Side-chain replacements in a minibinder against a DUF1858 protein

The target was the DUF1858 domain-containing protein from Candidatus Dojkabacteria bacterium.

Target sequence: MAQRLTIDIHKNINDLLFDYPEIAPVLTYEYGLYCVNCVIADFDTLAEGAKIHGIEGKFFEEMIGHLESVINNEVE

Starting binder: SELERLKRLLRLYRETYEQMQDNYRDAKKIIAAAAADGDSPETIAKYEKKLTSLSKIMDRMQELIEELEEEIEEAD

This is the structural model for those sequences.
Amino acid sequence: MAQRLTIDIHKNINDLLFDYPEIAPVLTYEYGLYCVNCVIADFDTLAEGAKIHGIEGKFFEEMIGHLESVINNEVE
Amino acid sequence: SELERLKRLLRLYRETYEQMQDNYRDAKKIIAAAAADGDSPETIAKYEKKLTSLSKIMDRMQELIEELEEEIEEAD
């Protein structure tokens, strides 16, 4: 039985983007996270990056749900 | 229509790829400036790894673009 794909919020963000490049435009244009501009950033994970950009709590959970819908082909 | 949806997605992916190209060029400048400022070899190596990761993510994004271009050709 195939499992539904989930986002590991503690995974290295560049590894995550390599695995699921389709989330890059969502993070950039929907959520304002320029994860690919992280050359000198002091964070390594999606959770850390989101927090620095003020995305926490319910908004963070909503973002993760959105990203999971994208990687599971559940969006338009 | 499905064709219009695919074309919108292609524009989004292409814009994202262009942003990644800009980020890549900016990162090279950041690394050069850090080296000129005498940043540690460890810091420079960390930045170079992130640049390499970005290049790999860009390759993955290009694959998505090419796949989408093929889908649009078949739908046209």

All structures and outcomes described here were predicted by a model, not measured in an experiment.

The first design carried Leu12→Phe in the binder's first helix, where the leucine lay against target Pro25 and Tyr29. Predicted affinity fell sharply. The phenylalanine kept both partners and added target Ala24 and Thr28, but the binder shifted and lost contacts as far away as target Asn14 and Val39. The ring probably could not fit without displacing the helices.

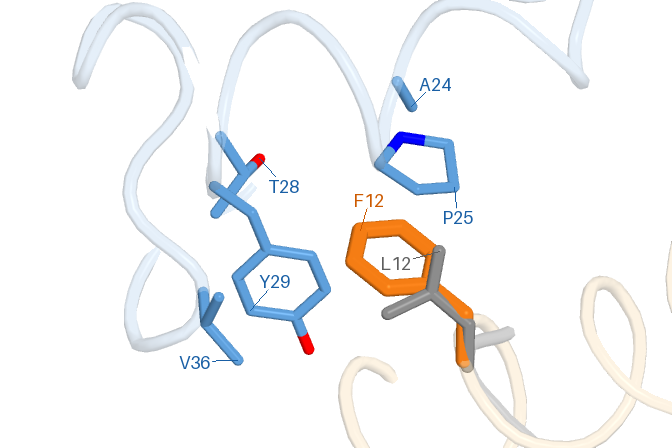
Leu12→Phe with the old binder laid onto the new pose, showing the old side chain in gray, the new in orange, and target Ala24, Pro25, Thr28, Tyr29 and Val36 in blue. Throughout, dashed lines are the polar contacts of just the one model drawn; the text follows the consensus of the predictions, so the two can differ.

A turn along the helix, Thr16→Leu replaced a residue that touched target Ala24 and Pro25. This was computed to be strongly unfavorable. The leucine also reached target Thr28, while binder Arg60 lost its hydrogen bond to the backbone of target Asp19. Although new contacts formed elsewhere, the extra bulk may have disturbed the binder's seating.

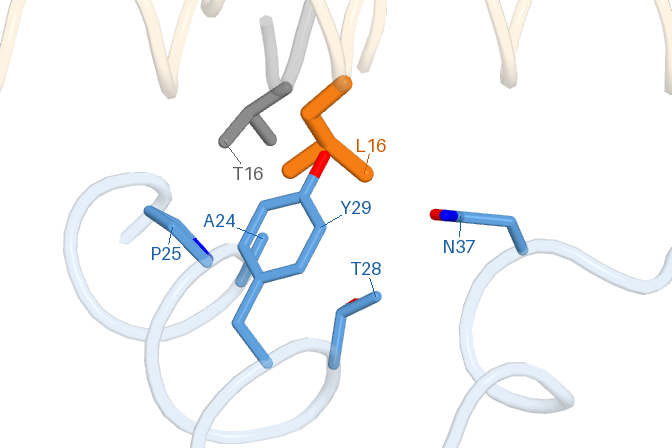
Thr16→Leu beside target Ala24, Pro25, Thr28 and Tyr29.

In the second helix, Lys56→Tyr changed a side chain resting on target Phe18. The replacement was predicted to be neutral. The tyrosine met the same ring, apparently offering no more than the lysine's aliphatic stem had.

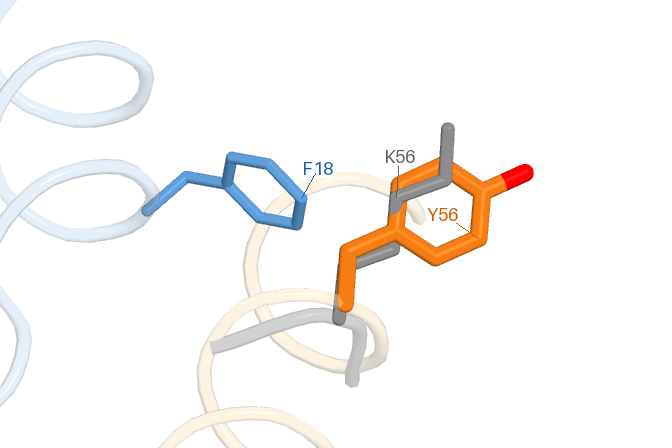
Lys56→Tyr beside target Phe18.

Met61→Ile altered a second-helix contact with target Pro21. Predicted binding was weaker. The isoleucine still touched the proline, so the contacts did not explain the loss; perhaps a β-branched side chain fitted less comfortably than flexible methionine.

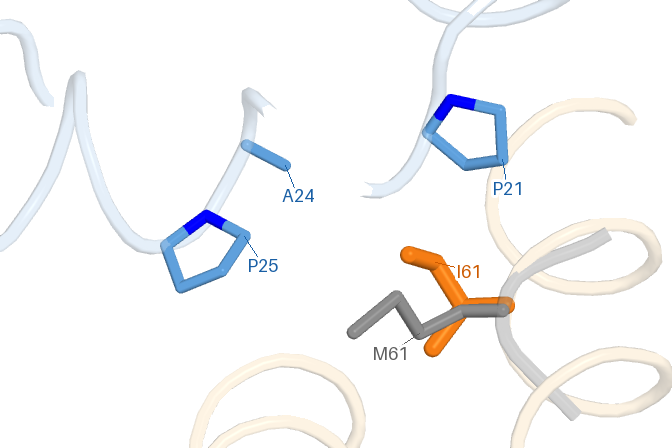
Met61→Ile with target Pro21, Ala24 and Pro25.

The next design made Leu54→Ile, at a second-helix position with no consistent target contact. Predicted affinity was essentially unchanged. The isoleucine met target Asn37, but a hydrocarbon beside that polar residue presumably added little.

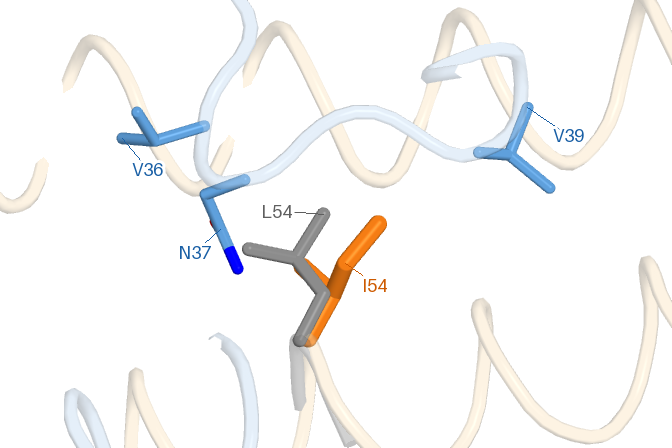
Leu54→Ile with target Val36, Asn37 and Val39.

Lys50→Tyr replaced a second-helix lysine that leaned on target Val39 and hydrogen-bonded to the backbone of target Cys38 and Ala41. It was predicted to be neutral. The tyrosine retained only the Val39 contact, while binder Leu54 came against target Tyr34. Either the exposed hydrogen bonds were worth little or the new packing made up for them.

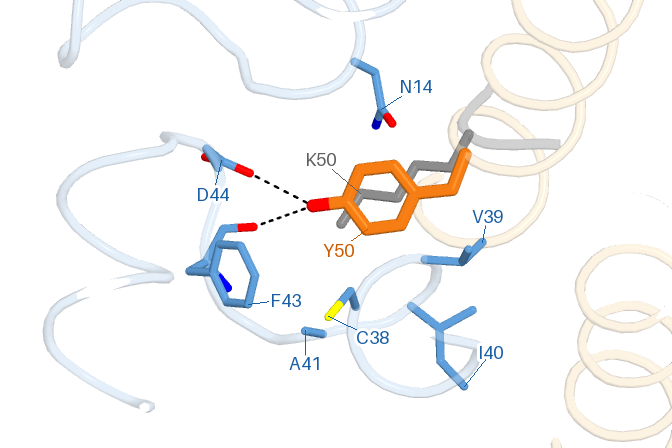
Lys50→Tyr with target Cys38, Val39, Ile40, Ala41 and Asp44.

Binder Arg60, also in the second helix, lay across target Phe18 and Pro21 and hydrogen-bonded to the backbone of target Phe18 and Asp19. With Arg60→Trp, predicted binding was much weaker. The binder could not be placed reliably, leaving no new contacts to interpret. Arginine can donate hydrogen bonds to neighboring carbonyls at the end of a helix, a job a rigid indole probably could not take over.

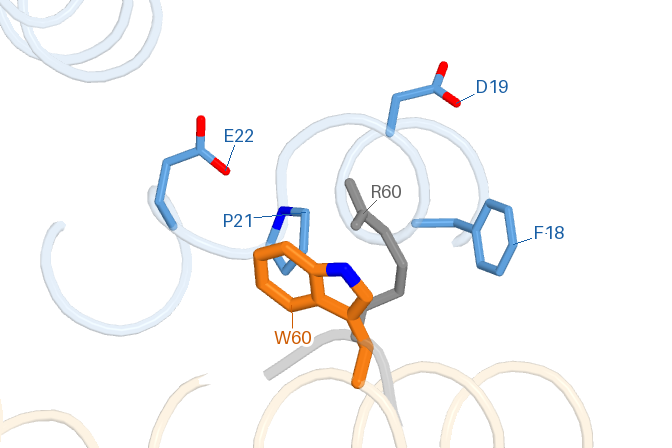
Arg60→Trp with target Phe18, Asp19, Pro21 and Glu22.

Still on the starting binder, Tyr47→Lys replaced a ring early in the second helix that touched target Val39 and Ile40. Predicted affinity rose, and this design became the running best. The lysine lay along Ile40 and hydrogen-bonded to its backbone. Binder Lys50 moved from target Val39 to Ile40, binder Ile30 also met Ile40, and binder Asn23 bonded to the backbone of target Tyr34. A flexible chain ending in a donor likely suited this loop, which offered both a hydrophobic side chain and an accessible carbonyl.

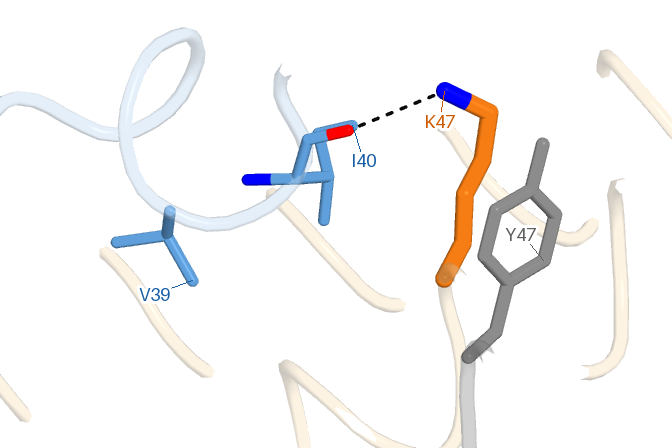
Tyr47→Lys beside target Val39 and Ile40.

With Lys47 carried forward, Arg60→Phe replaced the arginine that engaged target Phe18, Asp19 and Pro21. The change was predicted to be highly deleterious, and again no dependable binding arrangement emerged. That both aromatics fared so badly suggested a need for arginine's reach and hydrogen bonding.

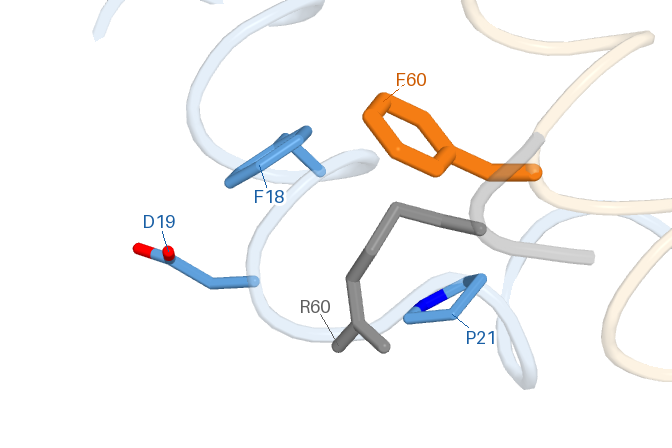
Arg60→Phe with target Phe18, Asp19 and Pro21.

Met20→Tyr changed a first-helix residue that only grazed target Ala24. Predicted binding stayed level with the running best. The tyrosine contacted target Ala24, Thr28 and Tyr34 and hydrogen-bonded to Thr28. However, binder Leu12 lost target Tyr29 and binder Met61 moved from target Pro21 to Ala24, so gains and losses may have cancelled.

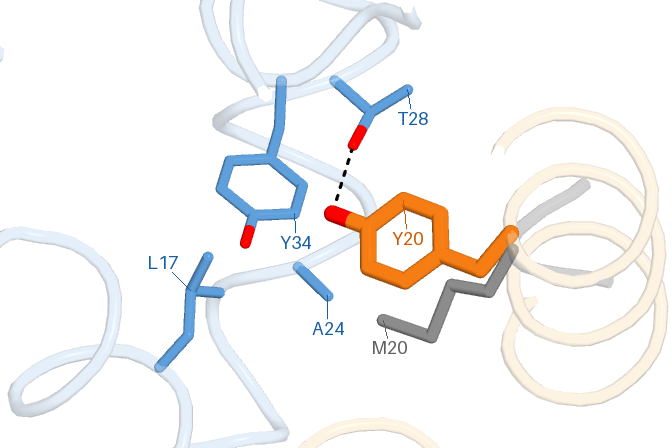
Met20→Tyr among target Leu17, Ala24, Thr28 and Tyr34.

Tyr13→Phe removed the hydroxyl from a first-helix ring that sat against target Pro25. This was computed to be unfavorable. The phenylalanine kept Pro25 and added target Glu22, so no lost contact accounted for the result. The hydroxyl may simply have suited the polar surroundings better.

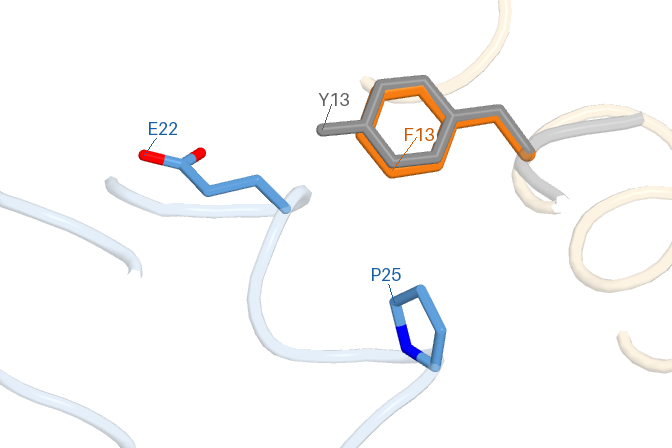
Tyr13→Phe beside target Glu22 and Pro25.

Farther along the first helix, Ile30→Leu reshaped a contact with target Ile40. Predicted affinity held steady. The leucine touched the same residue, suggesting that the position of the branch mattered little.

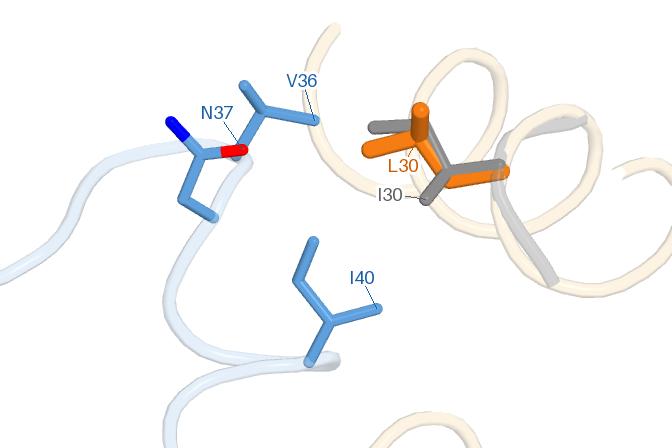
Ile30→Leu with target Val36, Asn37 and Ile40.

Met20→His returned to the methionine that brushed target Ala24. Predicted affinity fell. The histidine made only glancing contact with target Ala24 and Asn37, and the hydrogen bonds from binder Asn23 to target Tyr34 and from binder Arg60 to target Asp19 disappeared. Unlike tyrosine, it seemed to unsettle other contacts without supplying packing in return.

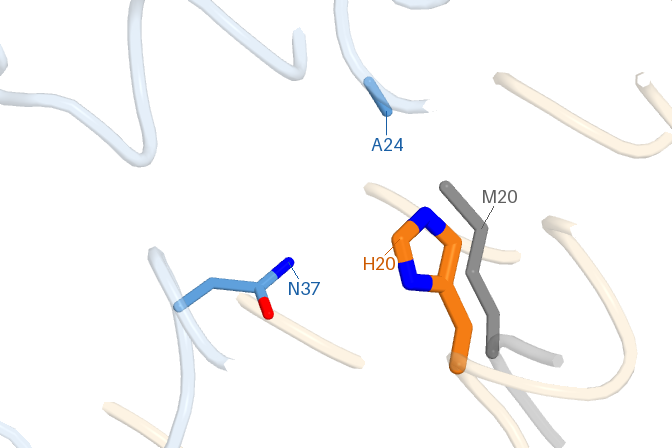
Met20→His with target Ala24 and Asn37.

Leu12→Ile put an isomer in place of the leucine against target Pro25 and Tyr29. It was predicted to be neutral. The isoleucine kept only Pro25, while binder Arg5 picked up target Glu76 and binder Lys50 regained target Val39. Taken with the phenylalanine result, this suggested that modest size mattered more here than touching Tyr29.

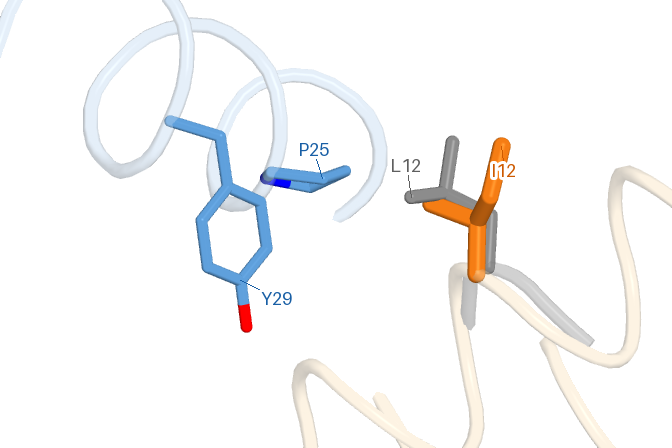
Leu12→Ile beside target Pro25 and Tyr29.

Leu54→His replaced a leucine that, in the running best, touched target Tyr34 and Val39. Predicted binding was stronger, and the design with Lys47 and His54 became the running best. The histidine preserved both contacts and added a hydrogen bond to Tyr34. Binder Met20 also settled against that tyrosine, although binder Asn23 lost its bond to the tyrosine's backbone. The imidazole probably helped by combining packing with a polar interaction that neither leucine nor isoleucine could make.

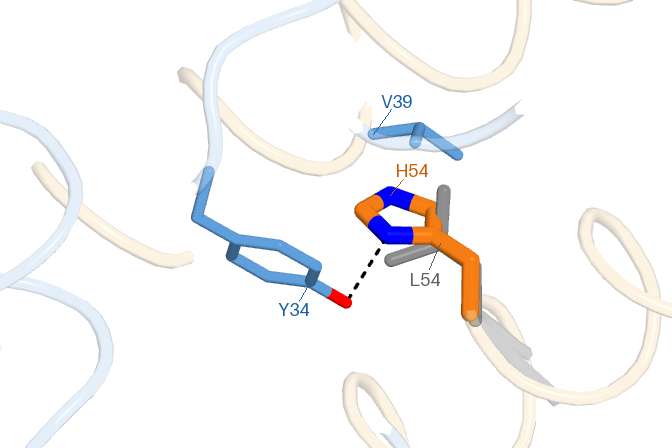
Leu54→His beside target Tyr34 and Val39.

On that background, Ser53→Gly removed a second-helix side chain touching target Asn14. Predicted affinity hardly moved. The glycine only skimmed Asn14, but the backbone of binder Lys50 gained a hydrogen bond to it, which may have compensated.

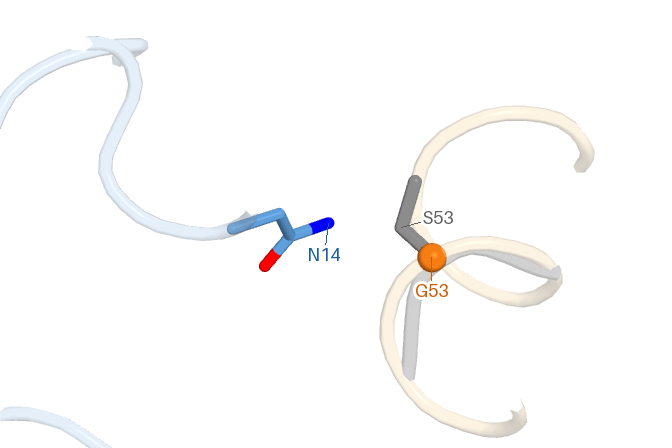
Ser53→Gly beside target Asn14.

Ile30→Met revisited the binder's first-helix contact with target Ile40. The replacement was computed to be neutral. Methionine maintained the contact as leucine had, consistent with a site that accepted various medium-sized hydrophobic residues.

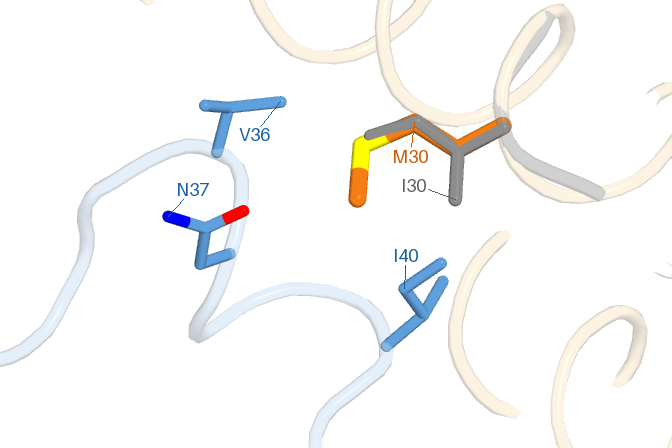
Ile30→Met with target Val36, Asn37 and Ile40.

The best design overall carried Tyr47→Lys and Leu54→His. Its predicted binding was stronger than that of the starting binder, and its interface was modelled with confidence.

Final binder: SELERLKRLLRLYRETYEQMQDNYRDAKKIIAAAAADGDSPETIAKKEKKLTSHSKIMDRMQELIEELEEEIEEAD

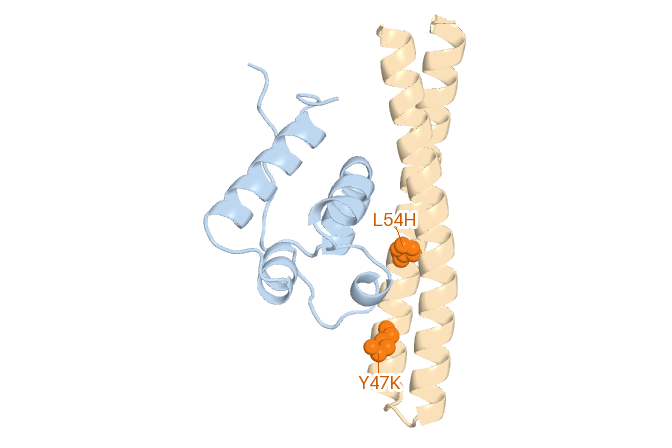
The whole final complex, with the target in pale blue, the binder in pale orange, and the side chains from Tyr47→Lys and Leu54→His as orange spheres.

Against this target, the predictions favored hydrophobic packing supported by well-placed hydrogen bonds. On the binder's second helix, that meant arginine at 60 for the backbone of target Phe18 and Asp19, histidine at 54 for target Tyr34, and lysine at 47 beside target Ile40. In the final model Lys47 kept its packing but not its hydrogen bond, while binder Lys50 bonded to the loop backbone and formed a salt bridge with target Asp44. Around target Pro21, Ala24 and Pro25, the predictions favored a binder with leucine or isoleucine at 12, tyrosine at 13, a small threonine at 16 and methionine at 61. Binder Ile57 and Leu64 supplied further packing but were never varied, and positions 30, 50, 53 and 56 tolerated the replacements tried.

The predictions weighed most heavily against aromatics at binder position 60 and added bulk at 12 or 16, and also against phenylalanine at 13, histidine at 20 and isoleucine at 61. Touching more of the target did not by itself raise predicted affinity.